Nanobody designs against a BrnT family toxin

An isoleucine on a β-strand of the BrnT family toxin lay at the heart of this site, with aromatic residues and acidic side chains nearby. The target was bacterial, and the binder was a 120-residue nanobody (VHH). All structures and binding effects described here were computed, and none was tested by experiment.

Target sequence: MDIVYSLQGVKFEWNFNKAQINLEKHGVTFEEAAEVFFDPFYQIGDATANNEGREFILGYSLSYRLLLVVVLEKSQRNRIISARPATRQEKKLYEQY

Starting nanobody: QVQLQESGGGSVQAGGSLRLSCVASGSISSLNKMDWYRQAPGKQRELVAGISSRGLTLYGDFVKGRFTISRDNAKNTVYLQMDSLKPEDTAVYYCAAFPRRGDRGNVAYWGHGTQVTVSS

Structure prediction before any mutation:
Amino acid sequence: MDIVYSLQGVKFEWNFNKAQINLEKHGVTFEEAAEVFFDPFYQIGDATANNEGREFILGYSLSYRLLLVVVLEKSQRNRIISARPATRQEKKLYEQY
Amino acid sequence: QVQLQESGGGSVQAGGSLRLSCVASGSISSLNKMDWYRQAPGKQRELVAGISSRGLTLYGDFVKGRFTISRDNAKNTVYLQMDSLKPEDTAVYYCAAFPRRGDRGNVAYWGHGTQVTVSS
């Protein structure tokens, strides 16, 4: 079942079951992951793994966690695939920019 | 400093189309994302669309597939194709650009705005 979530006038989508698995595994809700899109300094890079055009976004949530969020854009919406806290090396990458 | 110049605004009848352009100049090597915002009289400024340096887009919910943001990195230009325009789209449209963290000391750069007027 797909969820549609609105934040700051923007709609995001995700699979309900994947969001539950992600929360259990990483301690990150997809609602918090959506906040990262509004970090004006987020970093973006390639997360393509199986010929799928996925991107990652590395940025701060409103609760001040640096998250890596994997996203797929389709039909003018961003679909959240996974989200986790950033590693120490990823934090250094964010701070370099 | 980064300077942003919007163009392409004007008057059009409902159902019509306009294409806005925003050209960035100056110290632009560190720009991360560029956005379009709009503000109608008596309303708060709202996100219309945004695009990252790698092409990831955001759209305000009111867009509903009518607008398309795109970016030409070689020209340092962001476009907003606006189709199926409605009178409620009447506003001043602003371009905004965001540098990478720690590069500039500024959070965002703003253009002067371009007026879009949609008559019924």
């Amino acid at each position: 079942m797909d969820i549609v979530y609105s934040l700051q006038g923007v709609k995001f989508e995700w699979n309900f079951n994947k969001a539950q698995i992600n929360l259990e595994k990483h301690g990150v809700t997809f609602e918090e992951a959506a906040e990262v899109f509004f970090d004006p300094f987020y970093q973006i890079g390639d997360a393509t793994a199986n010929n799928e055009g996925r991107e990652f976004i590395l940025g701060y949530s409103l609760s001040y966690r640096l998250l890596l969020v994997v996203v797929l854009e389709k039909s003018q919406r961003n679909r959240i695939i996974s989200a986790r806290p950033a590693t120490r090396q990823e934090k250094k990458l964010y701070e370099q920019y | 400093q980064v300077q942003l110049q919007e163009s392409g605004g004007g008057s059009v009848q409902a159902g019509g189309s306009l294409r806005l352009s925003c050209v960035a100049s100056g110290s632009i090597s560190s720009l991360n994302k560029m956005d379009w915002y709009r503000q109608a009289p008596g309303k708060q400024r709202e996100l219309v669309a945004g695009i990252s340096s790698r092409g990831l887009t955001l759209y305000g919910d009111f867009v509903k597939g009518r607008f398309t943001i795109s970016r030409d990195n070689a020209k340092n230009t962001v476009y907003l194709q606006m189709d199926s325009l409605k009178p409620e789209d009447t506003a001043v449209y602003y371009c905004a650009a965001f540098p990478r963290r720690g590069d500039r000391g500024n959070v965002a750069y703003w253009g002067h705005g371009t007026q879009v007027t949609v008559s019924s």

Residues are numbered sequentially along each chain, not by an antibody scheme. In the starting model, the nanobody's CDR2 loop lay against that isoleucine, target I44, and extended to target F12, F37 and E73. CDR1 met target Y42, while CDR3 reached target P40, F41, Y94 and Y97. Framework residues touched target G9, K11 and Q76. Every edit below was in the nanobody, and each design was compared with the parent sequence, meaning the best one up to that point.

1. L58R, in CDR2, was predicted to be strongly deleterious. The parent's leucine rested against target F12 and F37, whereas the variant could not be placed on the target with confidence. A pair of phenylalanines offers a nonpolar surface that suits leucine, and a charged arginine was probably costly to bury there.

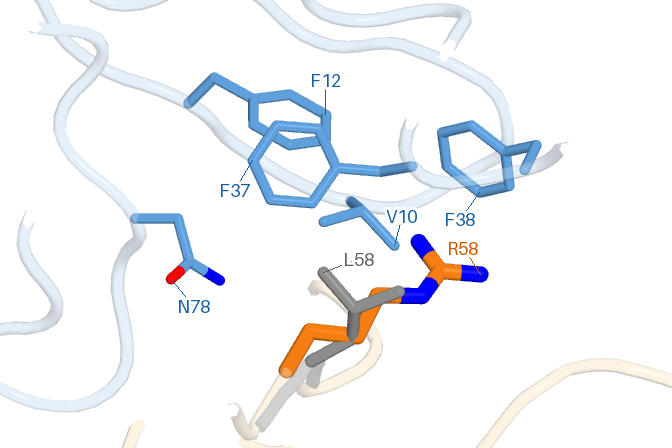
L58R overlaid on the parent's pose near target F12 and F37, with the old side chain gray, the new one orange and target residues blue. Throughout, dashed lines are the polar contacts of just the one model drawn; some don't hold up in repeat predictions, and the text doesn't count them.

2. With N32G in CDR1, predicted affinity was lower. The asparagine had formed a hydrogen bond to the backbone of target Y42, and no reliable complex emerged without it. Glycine has no side chain to make that bond, and it may also have loosened the loop.

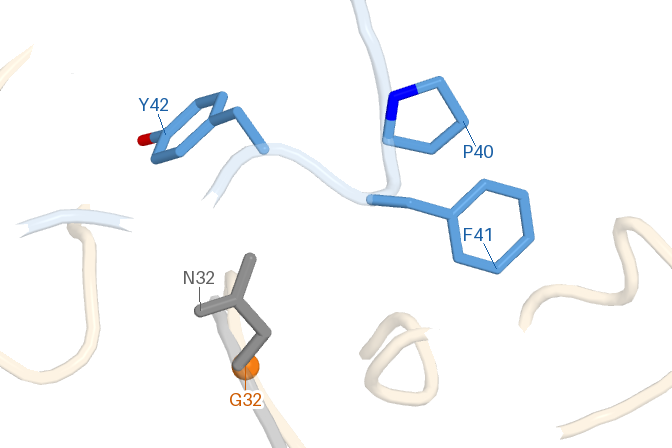
N32G beside target P40, F41 and Y42.

3. The CDR2 edit R54N was predicted to weaken binding greatly. Arginine had stretched along target I44, G45 and D46 and formed a salt bridge with target E55. The variant's position was uncertain, but the short, neutral asparagine seemed unlikely to supply either the reach or the charge.

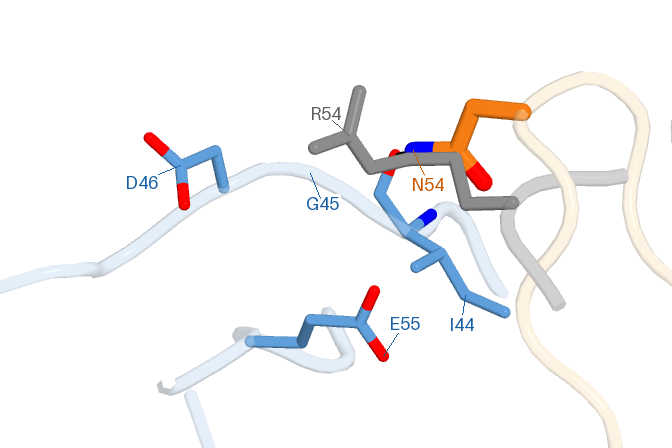
R54N with target I44, G45, D46 and E55.

4. Y59S/P99F/R101I/V107L combined a CDR2 edit with three in CDR3 and was predicted to bind much more weakly. In the parent, Y59 lay against target Q76, and R101 against target F41 and Y94. P99 only grazed the target and V107 had no lasting contact. The variant gave no dependable binding geometry, and the loss could not be assigned to any one edit.

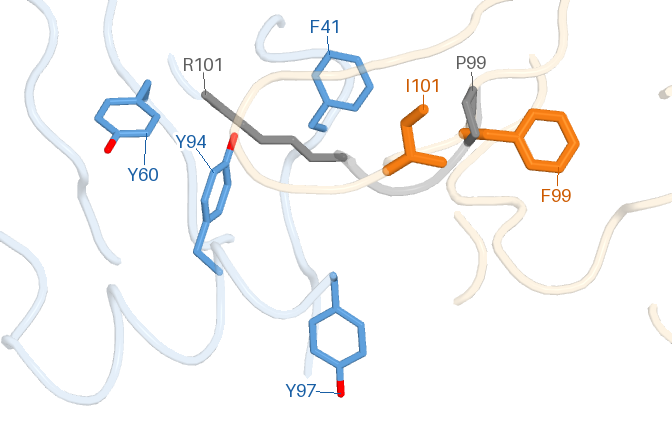
R101I and P99F overlaid on the parent's pose near target F41, Y60, Y94 and Y97.

5. For R54K/L56R/L58S/V107G, predicted affinity was far lower. This design altered much of CDR2, including L56, which had nestled among target F37, I44, I57 and V71. Its placement was unresolved. Exchanging L56 and L58 for charged and polar residues plausibly spoiled the nonpolar center of the interface, although neither edit was isolated.

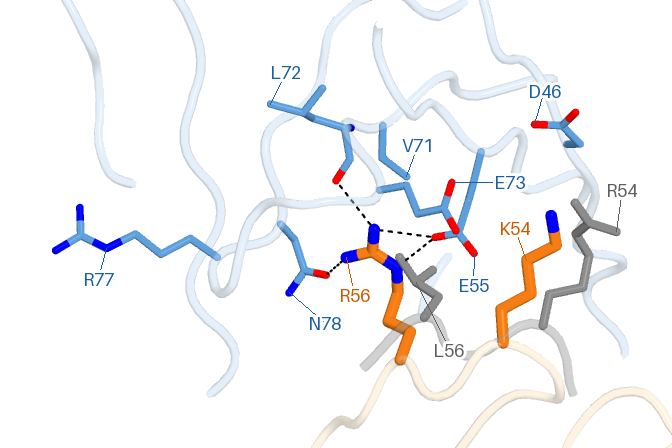
L56R and R54K near target D46, E55, V71 and E73.

6. N32L/G55A/Y59P/F98D, spread over all three CDRs, was predicted to be highly deleterious. It removed the side chains that had met target Y42 (N32), Q76 (Y59) and P40 (F98), while G55 had only brushed target E73. No trustworthy complex was obtained. Proline could also have distorted the backbone, leaving several possible causes.

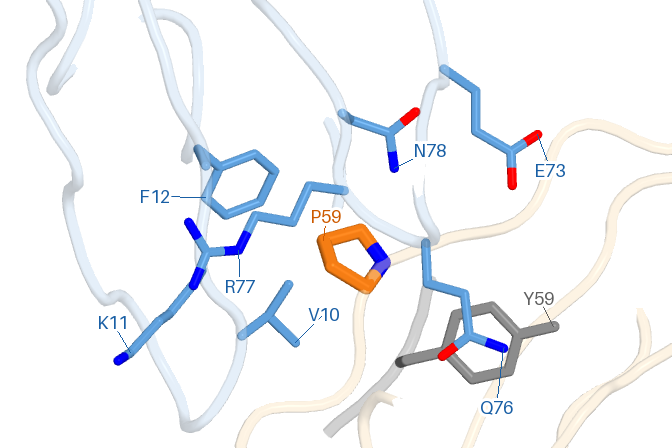
Y59P overlaid on the parent's pose near target F12, E73 and Q76.

7. G102K, in CDR3, was predicted to strengthen binding. Glycine had scarcely reached target Y97, whereas lysine lay against target F41. Nanobody R101 left target F41 and Y94 side-chain packing behind, settling against Y97 and hydrogen bonding to the Y94 backbone, and nanobody V107 gained contact with target P40. Lysine's long hydrocarbon stem can cover an aromatic ring, which may have helped the loop settle. This design became the parent sequence.

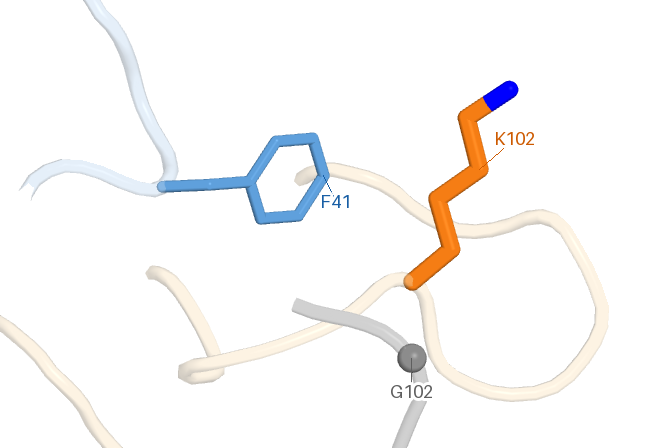
G102K beside target F41, with the old binder overlaid on the new pose.

8. The design R54L/T57S/R100M/K102I was predicted to bind far more weakly. In the parent, R54 covered target I44 through D46, and T57 hydrogen bonded to target E73 and N78. R100 and K102 touched target Y97 and F41, respectively. The variant lacked a reliable placement. Removing three positive charges may have been costly near an acidic surface, but the individual effects were unknown.

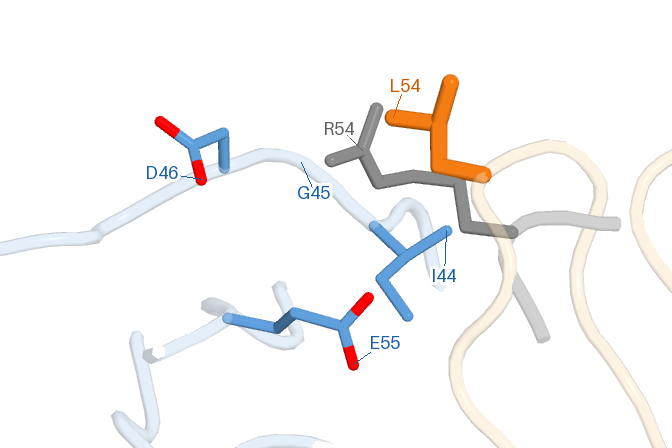
R54L alongside target I44, G45, D46 and E55.

9. N106D, in CDR3, was predicted to be deleterious. Neither asparagine nor aspartate kept a steady contact with the target. Elsewhere, nanobody R101 lost its hydrogen bond to the backbone of target Y94, and nanobody V107 left target P40. The effect therefore seemed indirect, perhaps a shift of the loop in response to the new charge.

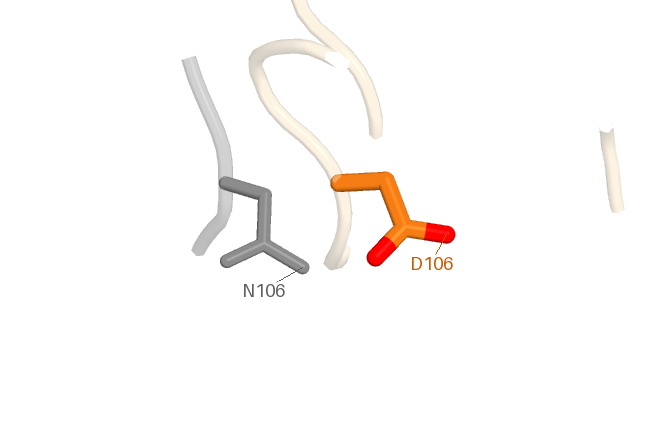
N106D, with no target residue close enough to be drawn.

10. S52M/S53R/T57H/N106D placed three edits in CDR2 and one in CDR3, and its predicted affinity was much higher. S52 had touched target I44, while M52 reached target Y42 and I57. S53 had hardly met the target, but R53 lay on I44 and hydrogen bonded to Q43 and the Y42 backbone. H57 kept threonine's hydrogen bonds to target E73 and N78 and also rested against E73. D106 only skimmed target F41. Nanobody N32 engaged target Y42 more fully and L56 gained contact with target F37, although R101 and K102 lost contacts. Since N106D alone had been unfavorable, the larger CDR2 side chains were the likelier source of the gain, with no single one established as the cause. All four edits were carried forward into the new parent sequence.

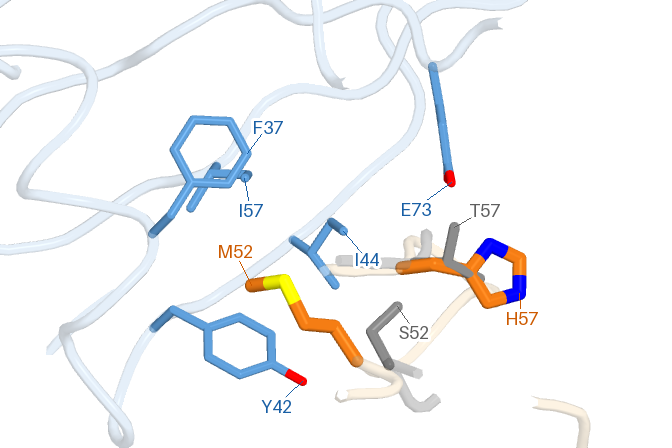
T57H and S52M among target F37, Y42, I44, I57 and E73.

11. R54K was predicted to weaken binding. In this parent, arginine formed salt bridges with target D46 and E55. Lysine still lay on target I44 and G45 but made neither bridge, and nanobody R53 lost its side-chain hydrogen bond to the backbone of target Y42. Positive charge alone was apparently insufficient, perhaps because arginine's longer reach and broad guanidinium group were needed to engage the acids.

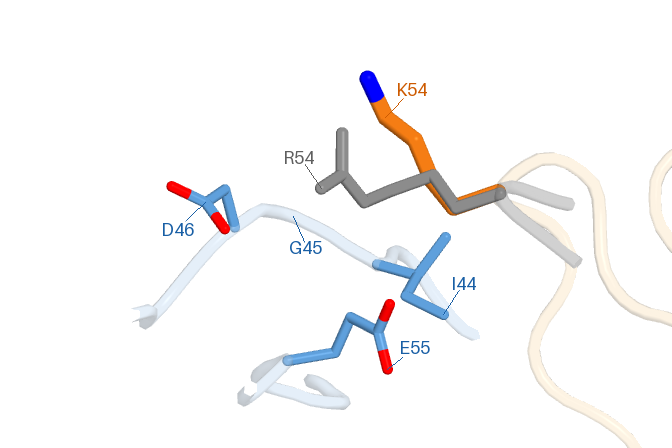
R54K next to target I44, G45, D46 and E55.

12. The edit Y59R, in CDR2, was predicted to be severely deleterious. Arginine gained a salt bridge with target E73 but gave up tyrosine's contact with target Q76. Nanobody G65 also lost its backbone hydrogen bond to Q76, L58 left target F12, and R53 lost a bond to target Y42. The ring may have held this edge of the interface in place, a role that the new salt bridge did not replace.

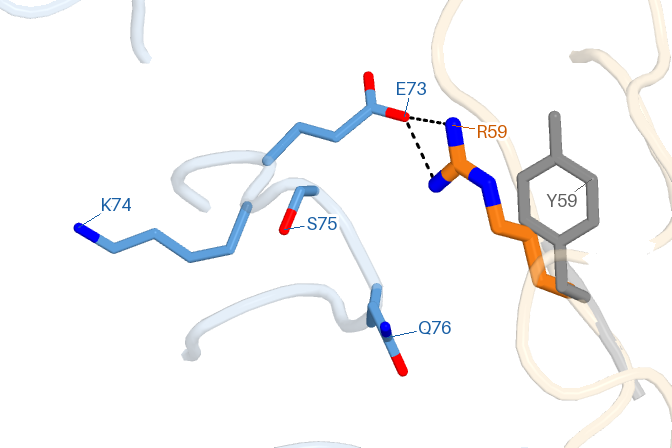
Y59R with target E73, K74, S75 and Q76.

13. N32D lowered predicted affinity sharply. The asparagine side chain had hydrogen bonded to the backbone of target P40 and Y42. Aspartate kept the bond from its own backbone to Y42, but its side chain turned to target Y97, and nanobody R53 lost its hydrogen bonds to target Y42 and Q43. Asparagine can donate hydrogen bonds to backbone carbonyls, whereas the side chain of aspartate cannot and glycine has none. That difference could explain both single edits.

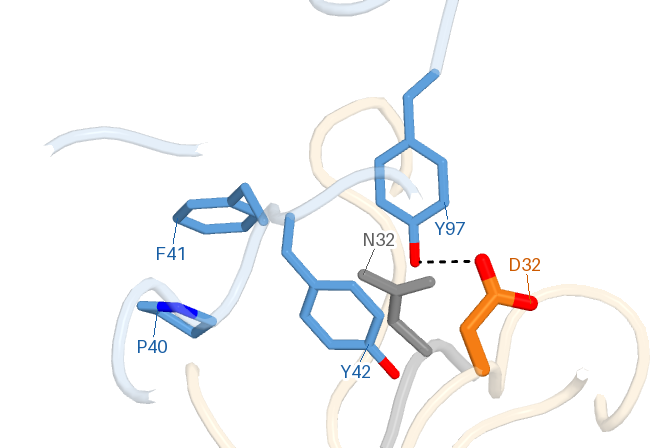
N32D near target P40, F41, Y42 and Y97.

14. With R53Y, the nanobody was predicted to bind much more weakly. Arginine had engaged target Y42, Q43 and I44, but tyrosine made no lasting contact. Nanobody N32 also lost bonds and packing around target P40 and Y42, despite gains for M52 at target I44 and R101 at target Y97. Together with the previous design, this suggested that N32 and R53 supported each other, since replacing either disturbed the other.

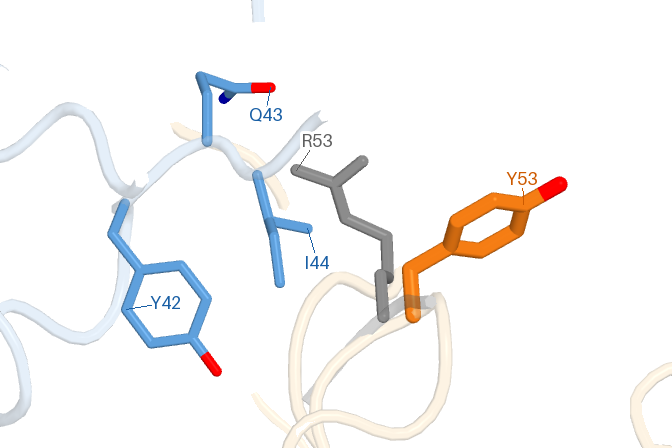
R53Y beside target Y42, Q43 and I44.

15. R53Y/L56F/Y59D/D106S was predicted to weaken binding substantially. Besides replacing R53, it put a bulky ring where L56 had fitted among target F37, I44, I57, V71 and E73, and an acid where Y59 had met target Q76. No convincing complex resulted. R53Y was already very unfavorable alone, so little could be learned about the other edits.

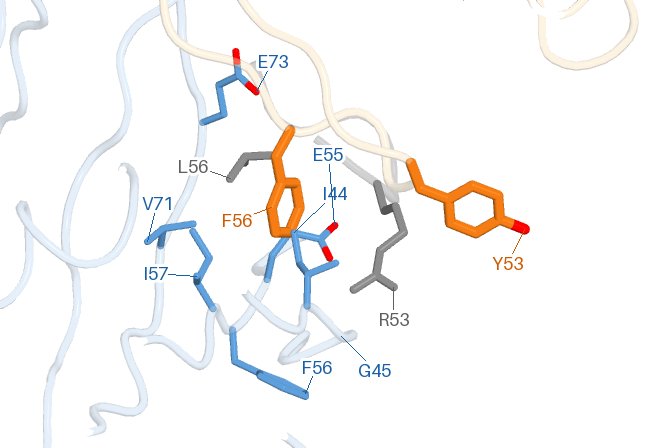
L56F and R53Y overlaid on the parent's pose near target I44, E55, I57 and V71.

16. Predicted affinity was far lower for Y59A. Alanine removed the ring that had rested on target Q76, and the modeled complex became unreliable. Because both a small neutral residue and a long charged one were unfavorable here, losing tyrosine itself was the simplest explanation.

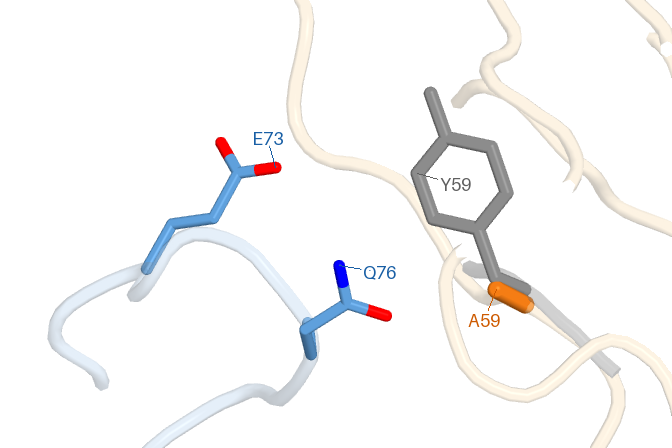
Y59A with target E73 and Q76.

17. L31F, in CDR1, was predicted to be beneficial. Neither leucine nor phenylalanine touched the target consistently. Nanobody K102 moved from target Y97 to F41, R101 left F41, and R53 lost its side-chain bond to the backbone of target Y42. The same shifts had accompanied the unfavorable R54K, so the contacts did not explain the gain. An effect on the loop holding N32 was possible. This design became the parent sequence.

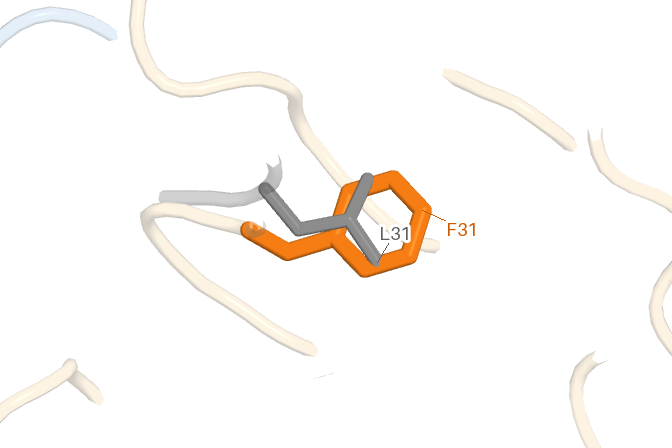
L31F, with no target residue near enough to be shown.

18. R54M was predicted to bind more weakly than the parent sequence. Methionine still ran along target I44, G45 and D46, but lost the salt bridges to D46 and E55, while nanobody L56 gained contact with target E73. Like lysine, it seemed to preserve part of arginine's role through a long side chain. The shorter asparagine had fared worse, though in a different parent.

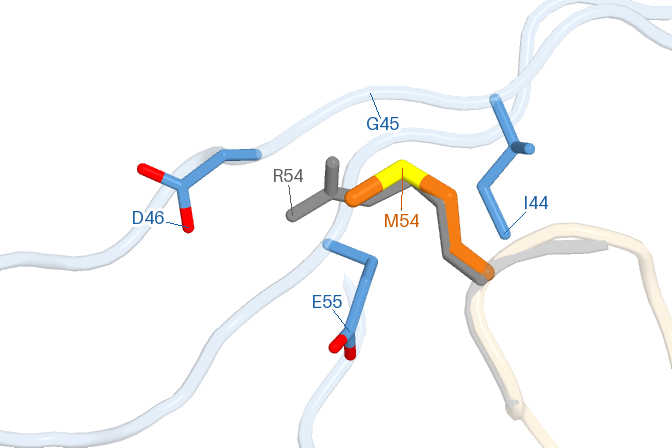
R54M against target I44, G45, D46 and E55.

19. R53W/Y59T/R100L/R101M, in CDR2 and CDR3, was predicted to be strongly deleterious. The parent's R53 had engaged target Y42 through I44, Y59 had touched target Q76, and R101 had touched target Y97, with R100 at the margin. The variant's orientation remained uncertain. Positions 53 and 59 had each been sensitive alone, so the result did not establish a cost for the CDR3 edits.

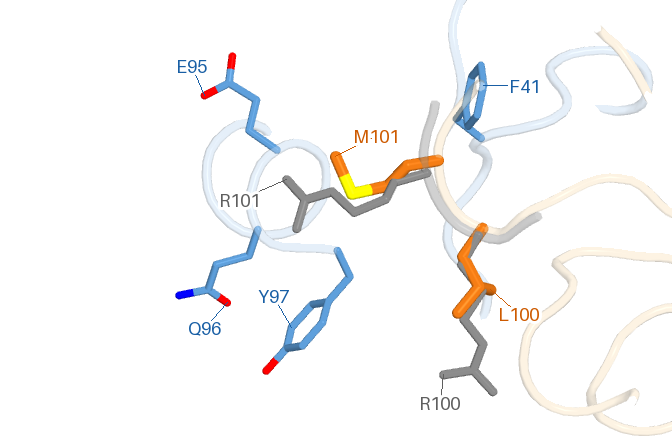
R101M and R100L overlaid on the parent's pose near target F41, E95, Q96 and Y97.

The best design overall was design 17, which carried L31F/S52M/S53R/T57H/G102K/N106D relative to the start. It was predicted to bind much more tightly than the starting nanobody, and its interface was modeled with confidence.

Final nanobody: QVQLQESGGGSVQAGGSLRLSCVASGSISSFNKMDWYRQAPGKQRELVAGIMRRGLHLYGDFVKGRFTISRDNAKNTVYLQMDSLKPEDTAVYYCAAFPRRKDRGDVAYWGHGTQVTVSS

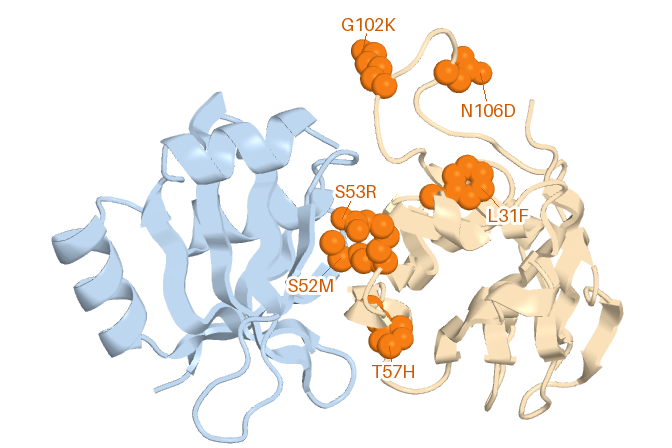
The whole final complex, with the target pale blue, the nanobody pale orange and side chains that differ from the start as orange spheres.

For this target, the predictions favored an interface centered on CDR2. Nanobody L58 supplied a nonpolar side chain against target F12 and F37, and L56 did so against target I44, I57 and V71, though L56 was never edited alone. Arginine was preferred at nanobody position 54, where it combined length with salt bridges to target D46 and E55. Tyrosine was preferred at position 59, beside target Q76. Around target P40 through I44, the predictions favored the hydrogen-bonding side chains of nanobody N32 and R53. M52 and H57 were supported only as part of the group that introduced R53.

At the edges, the models favored the long side chain of nanobody K102 against target F41, and F31 for reasons that remained unclear. Nanobody D61, G65, F67 and F98 kept their target contacts, but their individual importance was untested. The predictions argued against a positive charge at nanobody position 58, glycine or an acid at 32, tyrosine at 53, and the replacements tried for R54 and Y59, even when a substitute kept the charge or offered a new salt bridge.